Side-chain swaps in a minibinder for RfaH

The target is RfaH, a transcription antitermination protein from Gammaproteobacteria: MAVQRAWYLLQTKPRQEERARENLENQGYDCFAPKLSAERIRRGKRQTVVEPMFPGYLFIYLDQVADNWRPIRSTRGVSRMVTFNDMPLPVDSDIIEELRQRVAGQEPQSELKSGDTVQICQGAFADLDAIFECYDGTERVVLLLNLLHRTQRLTMPLASIRRV

The starting design is an 81-residue minibinder: QLPNLVLELIIRIKIPNTNEWLPFSTEMKPGMKGKLELDLFEKDFKFEFEFDKKTGKIKGKIEVDDPDMEADYEAKPKKQQ

Backbone model:
């Protein structure tokens, strides 16, 4: 038996990536439907939205292509398996892992609200939690930090913090 | 150029607004032809490939309706010659 596991590309019905992923995972398949956070202007308002990185597609991890195709194609939300000459088109697992890491590290950073908890990731205060107060211009933030049992108000670069 | 030569065809589509590429791999034997159509990033990609058994090379054609979208391909020998 040739044990060749690979990721393959599935086409879903429009805007049914999560429906397809859930139904496939309920059948025991390992799926990946990466999403990104983005800002959009909707009705004149800026909004943070989470959208598919590959609209209309998702990835599925299979170890035996021929035996596993039929339940996949009939799953609700799935339109077809992407093929080349009737063979599923494999994607290297290394790129899938890179996409997972990008998704895990991505956050919308366009707007923090007063009172949000953040973590400082650079400098003398690295690894401390702080409370976001407000922006100071385009690239700096004002934080509240508990140092030596006192609350301190500090200004530092936006790039030095991450959301919790 | 032998009848048992297998080439690995790697097709890549650049992910918009990044420096990352989404690669796809498949095998081609002499004389094989194939088409791939994808509707990614709201653009239609059409790939056509032929393994020309006389030259031993892959002939490829990529069509996309947006000149700013990037896709390419590459072919290399597979482990079994």
């Amino acid at each position: 038996m040739a044990v060749q596991r690979a990721w393959y590309l599935l086409q879903t019905k429009p805007r049914q990536e999560e429906r397809a992923r859930e139904n496939l995972e309920n059948q025991g398949y390992d799926c990946f439907a990466p999403k990104l956070s983005a800002e959009r202007i909707r009705r004149g308002k800026r909004q943070t939205v989470v959208e598919p990185m590959f609209p209309g597609y998702l990835f599925i991890y299979l170890d035996q292509v021929a035996d596993n195709w039929r339940p996949i194609r009939s799953t609700r939300g799935v339109s077809r398996m992407v093929t080349f000459n009737d063979m599923p088109l494999p994607v290297d697992s290394d790129i899938i892992e890179e996409l997972r890491q990008r998704v895990a590290g991505q956050e919308p950073q366009s707007e923090l609200k007063s009172g949000d908890t953040v973590q400082i990731c650079q400098g003398a205060f690295a690894d401390l939690d702080a409370i976001f107060e407000c922006y100071d211009g385009t690239e700096r933030v004002v934080l509240l930090l508990n140092l030596l049992h006192r609350t301190q108000r500090l200004t530092m670069p936006l790039a030095s913090i991450r959301r919790v | 150029q032998l009848p048992n030569l297998v080439l690995e065809l790697i097709i890549r589509i650049k992910i918009p607004n990044t420096n990352e590429w989404l690669p796809f791999s498949t095998e081609m034997k002499p004389g094989m032809k194939g088409k791939l159509e994808l509707d990614l990033f709201e653009k239609d990609f059409k790939f056509e490939f032929e393994f020309d058994k006389k030259t031993g090379k892959i002939k490829g054609k990529i069509e996309v309706d947006d000149p700013d979208m990037e896709a390419d391909y590459e072919a290399k020998p597979k482990k079994q010659q």

The site is largely hydrophobic. Binder strand 2 runs along target L89, P90 and V91, with a backbone hydrogen bond from binder S25 to target P90. Strand 3 reaches target Y57, R80 and V82. Binder loops gather around target F54, while side chains from several strands meet target F84. All structures and binding effects here are computed, not measured. Each variant makes one swap in the working design, the best binder so far.

For the complex with RfaH, F24->Y is predicted to be a strongly affinity-reducing change. Binder F24, on strand 2, nestles among target L9, L89 and V91. With tyrosine, the binder cannot be placed reliably, so there are no new contacts to inspect. The likely problem is burying a hydroxyl among side chains that cannot hydrogen-bond to it.

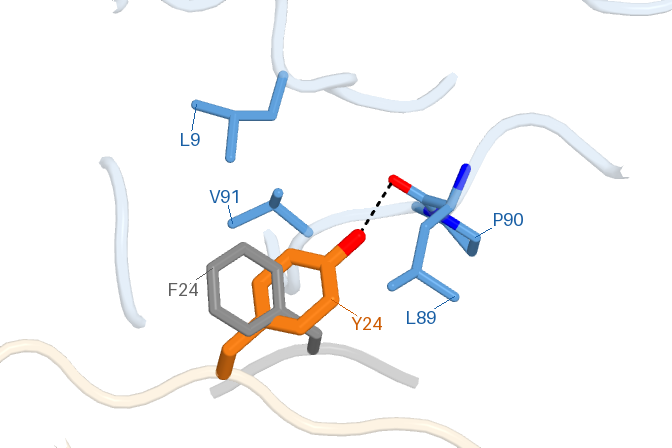
F24->Y, with the old side chain gray, the new one orange, and target L9, L89, P90 and V91 blue. Here and below, any dashes link polar atoms that lie close in one sampled model; the discussion ignores those that don't recur across predictions.

Relative to the working design, L38->I is predicted to favor complex formation, and it is carried forward. Both isomers touch target Y57 and V82 from strand 3, but isoleucine's beta branching may suit a strand better. Elsewhere, binder I11 gains contact with target F84 as binder M28 draws away, and binder P23 adds a backbone hydrogen bond to target D92.

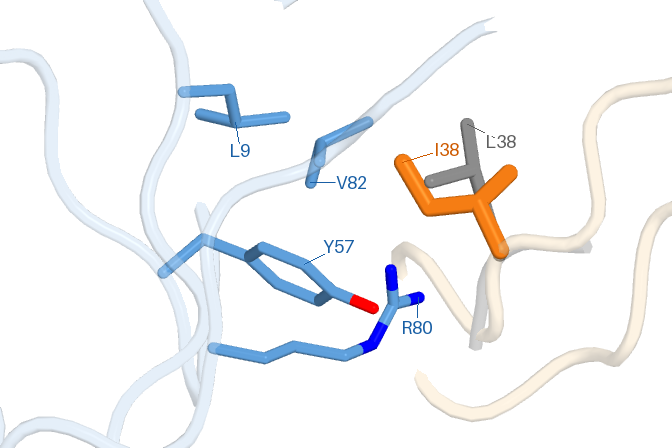
L38->I with target L9, Y57, R80 and V82.

W21->Y is flagged for a possible loss of computed affinity. This strand 2 tryptophan only grazes target I95, and tyrosine finds no lasting contact. Binder I11 and I38 lose their packing against target F84 and V82, respectively, so the larger ring may support the interface indirectly.

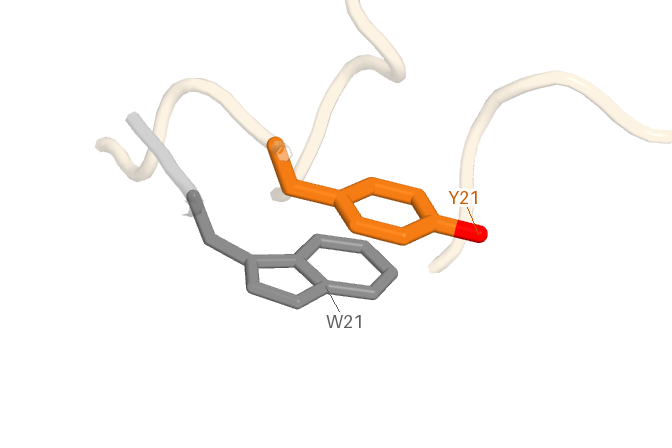
W21->Y, with no target residue near enough to draw.

In the modelled complex, K35->R is an affinity-neutral change, and lysine stays. Either residue on strand 3 merely brushes target T83, F84 and N85. The swap keeps the positive charge and finds no new partner.

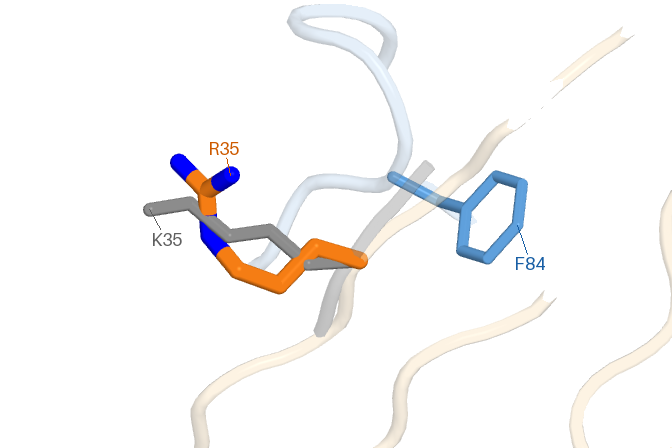
K35->R beside target F84.

Compared with the working design, T26->V seems to disfavor complex formation in the prediction. Valine replaces a hydroxyl with a methyl on strand 2 and still meets target F84 and L89. That local similarity leaves the loss unexplained, although the backbone bond to target D92 and the contact between binder I38 and target V82 both disappear.

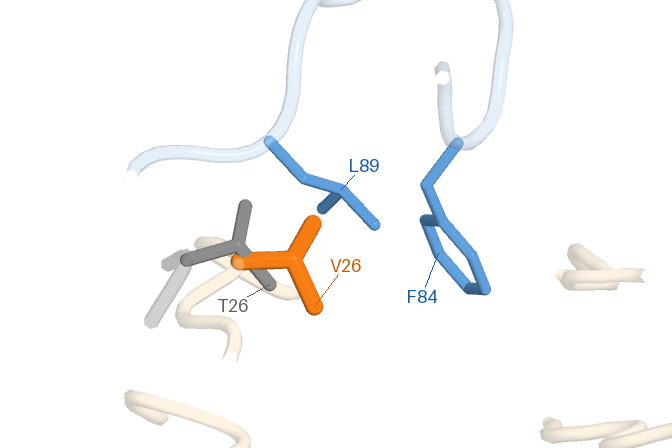
T26->V with target F84 and L89.

M32->Q registers as a possible no-op for predicted affinity and is not kept. In the working design, this strand 3 methionine only skims target N85, and glutamine holds no steady contact. There is apparently little to lose here.

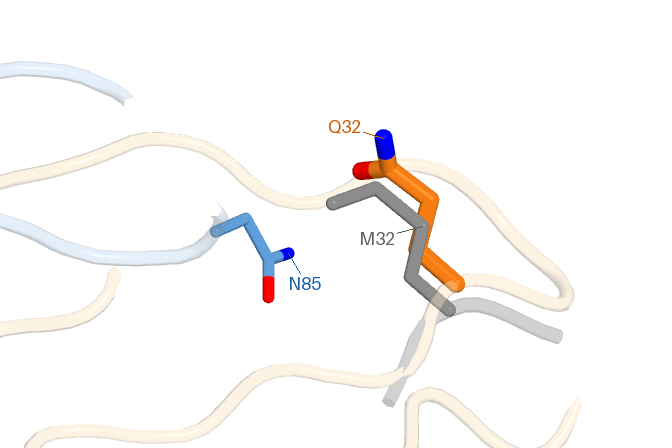
M32->Q near target N85.

For the bound pair, M28->F is computed to be roughly affinity-neutral, so methionine remains. The strand 2 ring rests against target F84, where methionine makes only a glancing touch. An added hydrophobic contact does not by itself guarantee a better design.

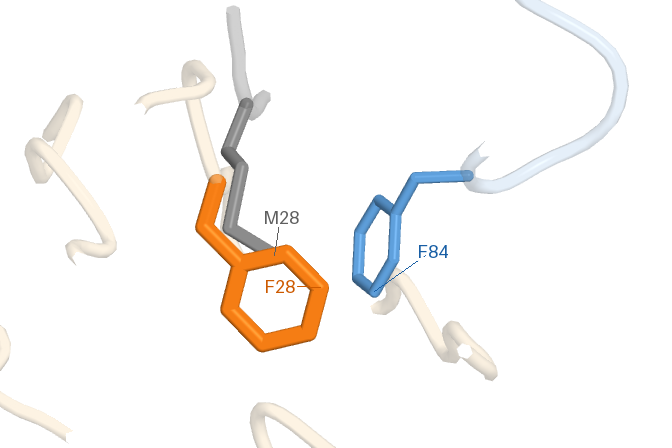
M28->F beside target F84.

Against the working design, I15->F is expected to disfavor complex formation strongly. The loop isoleucine contacts target F54, and phenylalanine extends that reach to P55 and Y57. Binder T18 and E20 also pick up target M53, but the backbone bond to target D92 is lost. The larger ring may shift the binder toward one patch at the expense of another.

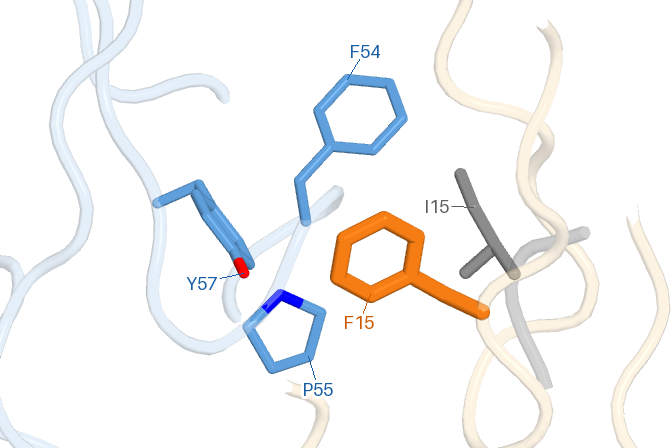
I15->F with target F54, P55 and Y57, the old binder overlaid on the new pose.

G34->L draws a flag for a possible large loss of predicted affinity. The strand 3 glycine lies just within reach of target F84 and N85, and the leucine variant yields no trustworthy bound arrangement. Glycine may matter here because it takes up so little room.

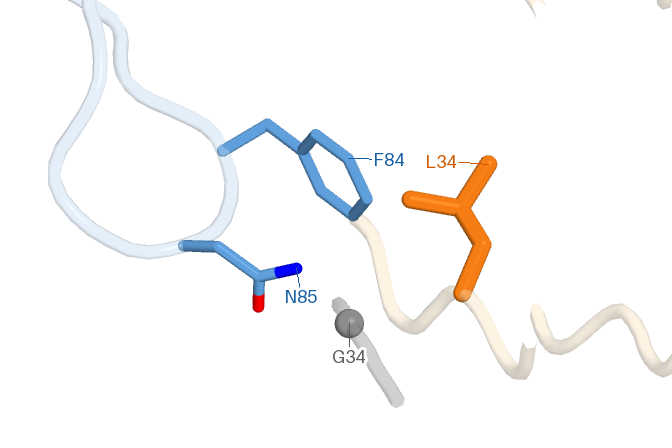
G34->L with target F84 and N85.

In complex with the target, F41->V is predicted to be sharply affinity-reducing. The loop phenylalanine lies against target F54, whereas valine only grazes target P55. The backbone bond to target D92 also goes. Valine is probably too short to replace the contact between aromatic rings.

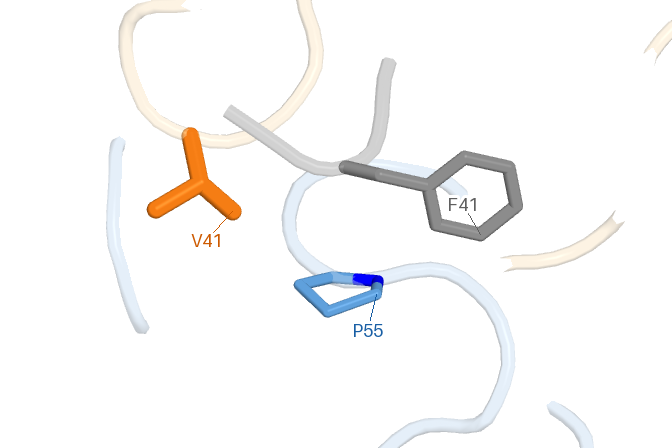
F41->V near target P55, the old binder overlaid on the new pose.

Relative to the working design, L22->W seems to weigh heavily against the modelled complex. Leucine on strand 2 touches target F54 and F59, and tryptophan adds target L9. However, binder I15 loses target F54 and binder I11 loses target F84, which suggests that the bulky indole fits only by unsettling other packing.

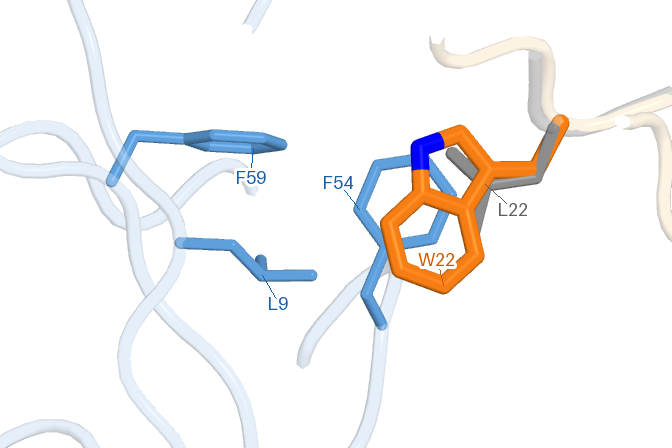
L22->W with target L9, F54 and F59, the old binder overlaid on the new pose.

The flag on T26->Y is a possible large drop in computed affinity. Tyrosine retains target F84 and L89, but binder P23 loses both its packing and its backbone bond with target D92. Bulk may contribute, yet the similarly sized valine also fares worse than threonine, so both compactness and threonine's hydroxyl may matter.

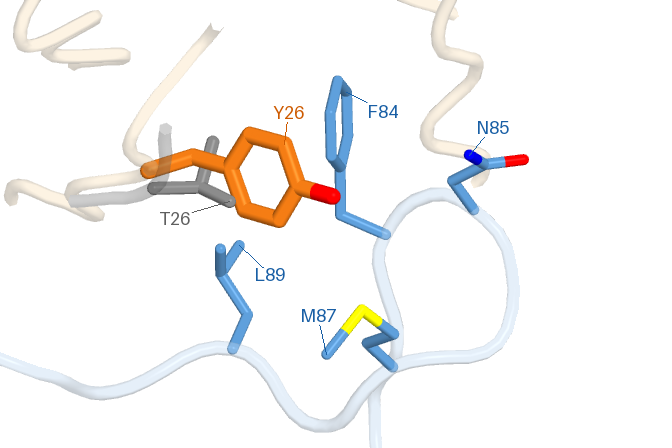
T26->Y with target F84, N85, M87 and L89.

For the complex, E20->D is predicted to be an affinity-neutral change, and glutamate stays. The shorter loop residue gives up a salt bridge to target R102 and packs against target I95 instead of E98, while remaining near E98's like charge. Either the changes offset each other or the salt bridge is worth little.

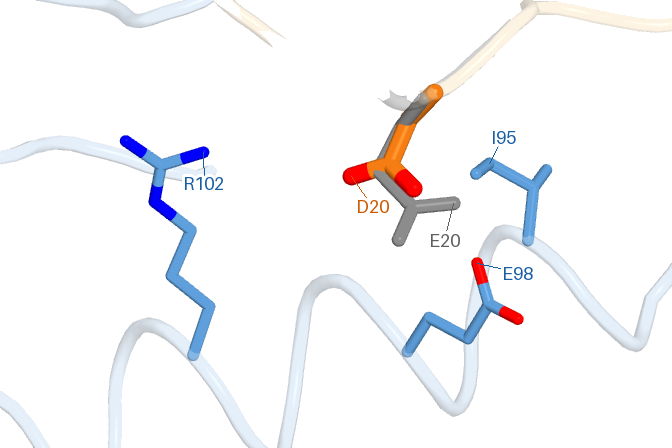
E20->D with target I95, E98 and R102.

Compared with the working design, L40->F is computed to disfavor complex formation. The loop leucine leans on target Y57, and phenylalanine also reaches target L9 and F54. Meanwhile, binder I11 leaves target F84 and the backbone bond to target D92 breaks. Local gains again appear to carry a cost elsewhere.

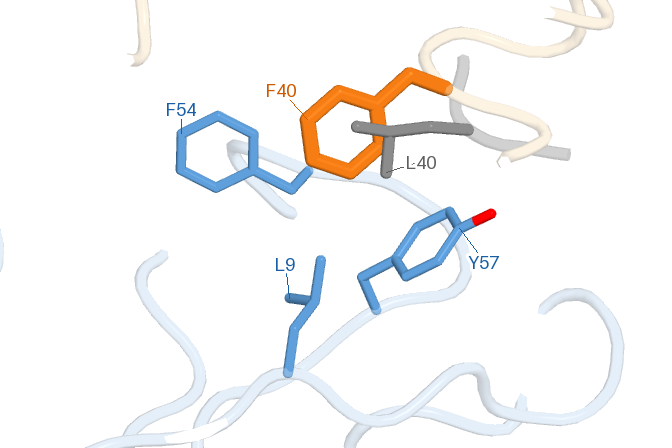
L40->F with target L9, F54 and Y57.

G34->S is flagged for a possible steep fall in predicted affinity. Where glycine sits lightly against target F84 and N85, serine leaves the binder without a dependable placement. Since a small polar residue fails as leucine does, the position probably needs glycine's minimal size or its backbone freedom.

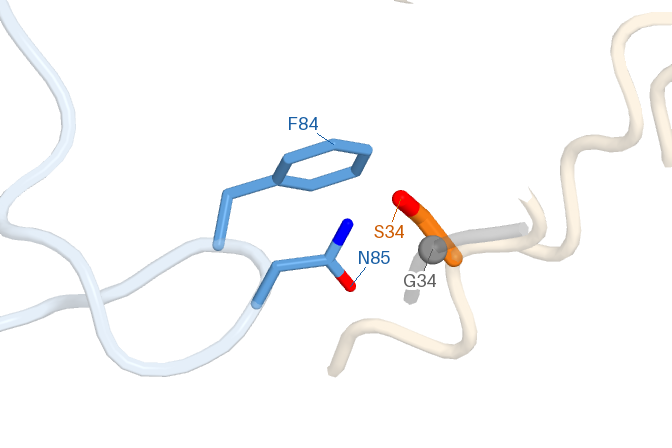
G34->S with target F84 and N85, the variant overlaid on the earlier design's pose.

For the binder in complex with RfaH, P23->S is predicted to be an affinity-enhancing change, and it is kept. Serine preserves the backbone bond to target D92 but gives up proline's packing against target D92 and I95. Binder I15 now reaches target I95, while binder L22 loses target F54. These contacts do not clearly explain the gain, though removing proline's constraint may let strand 2 settle more easily.

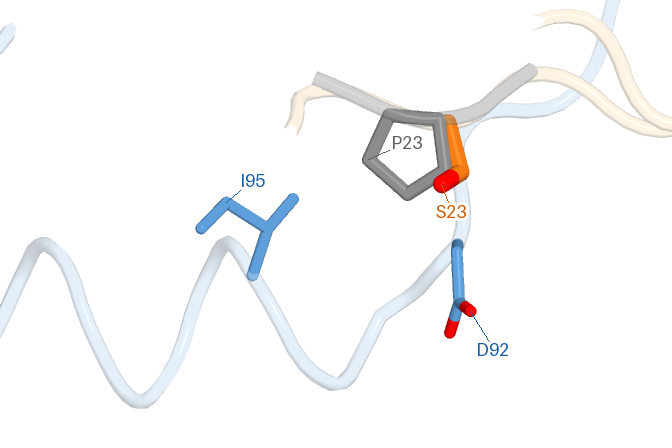
P23->S with target D92 and I95.

The best design overall carries L38->I and P23->S: QLPNLVLELIIRIKIPNTNEWLSFSTEMKPGMKGKLEIDLFEKDFKFEFEFDKKTGKIKGKIEVDDPDMEADYEAKPKKQQ

It is predicted to bind far better than the starting design, and its interface is modelled with confidence.

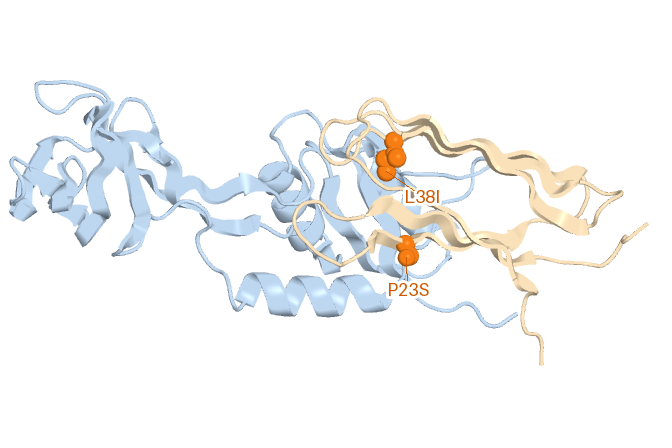
The final complex, with the target pale blue, the binder pale orange, and the side chains from L38->I and P23->S as orange spheres.

The predictions favor a binder that combines backbone hydrogen bonds with closely sized hydrophobic side chains. On strand 2, binder S23 and S25 pair with the backbone of target D92 and P90, and serine is preferred to proline at 23. Between them, binder position 24 wants phenylalanine against target L9, L89 and V91. Binder position 38 favors isoleucine against target Y57 and V82, and position 41 favors an aromatic ring against target F54. Near target F84, the binder does best keeping T26 and G34, and its W21 is worth retaining despite little direct contact.

The predictions argue against enlarging binder I15, L22 or L40 into aromatics, even though each then touches more of the target. They also discourage adding a hydroxyl to binder F24, shrinking F41 or giving G34 a side chain. Binder positions 20, 28, 32 and 35 tolerate the swaps tried, without clear benefit. Against this target, a new contact is best judged together with what the rest of the interface gives up for it.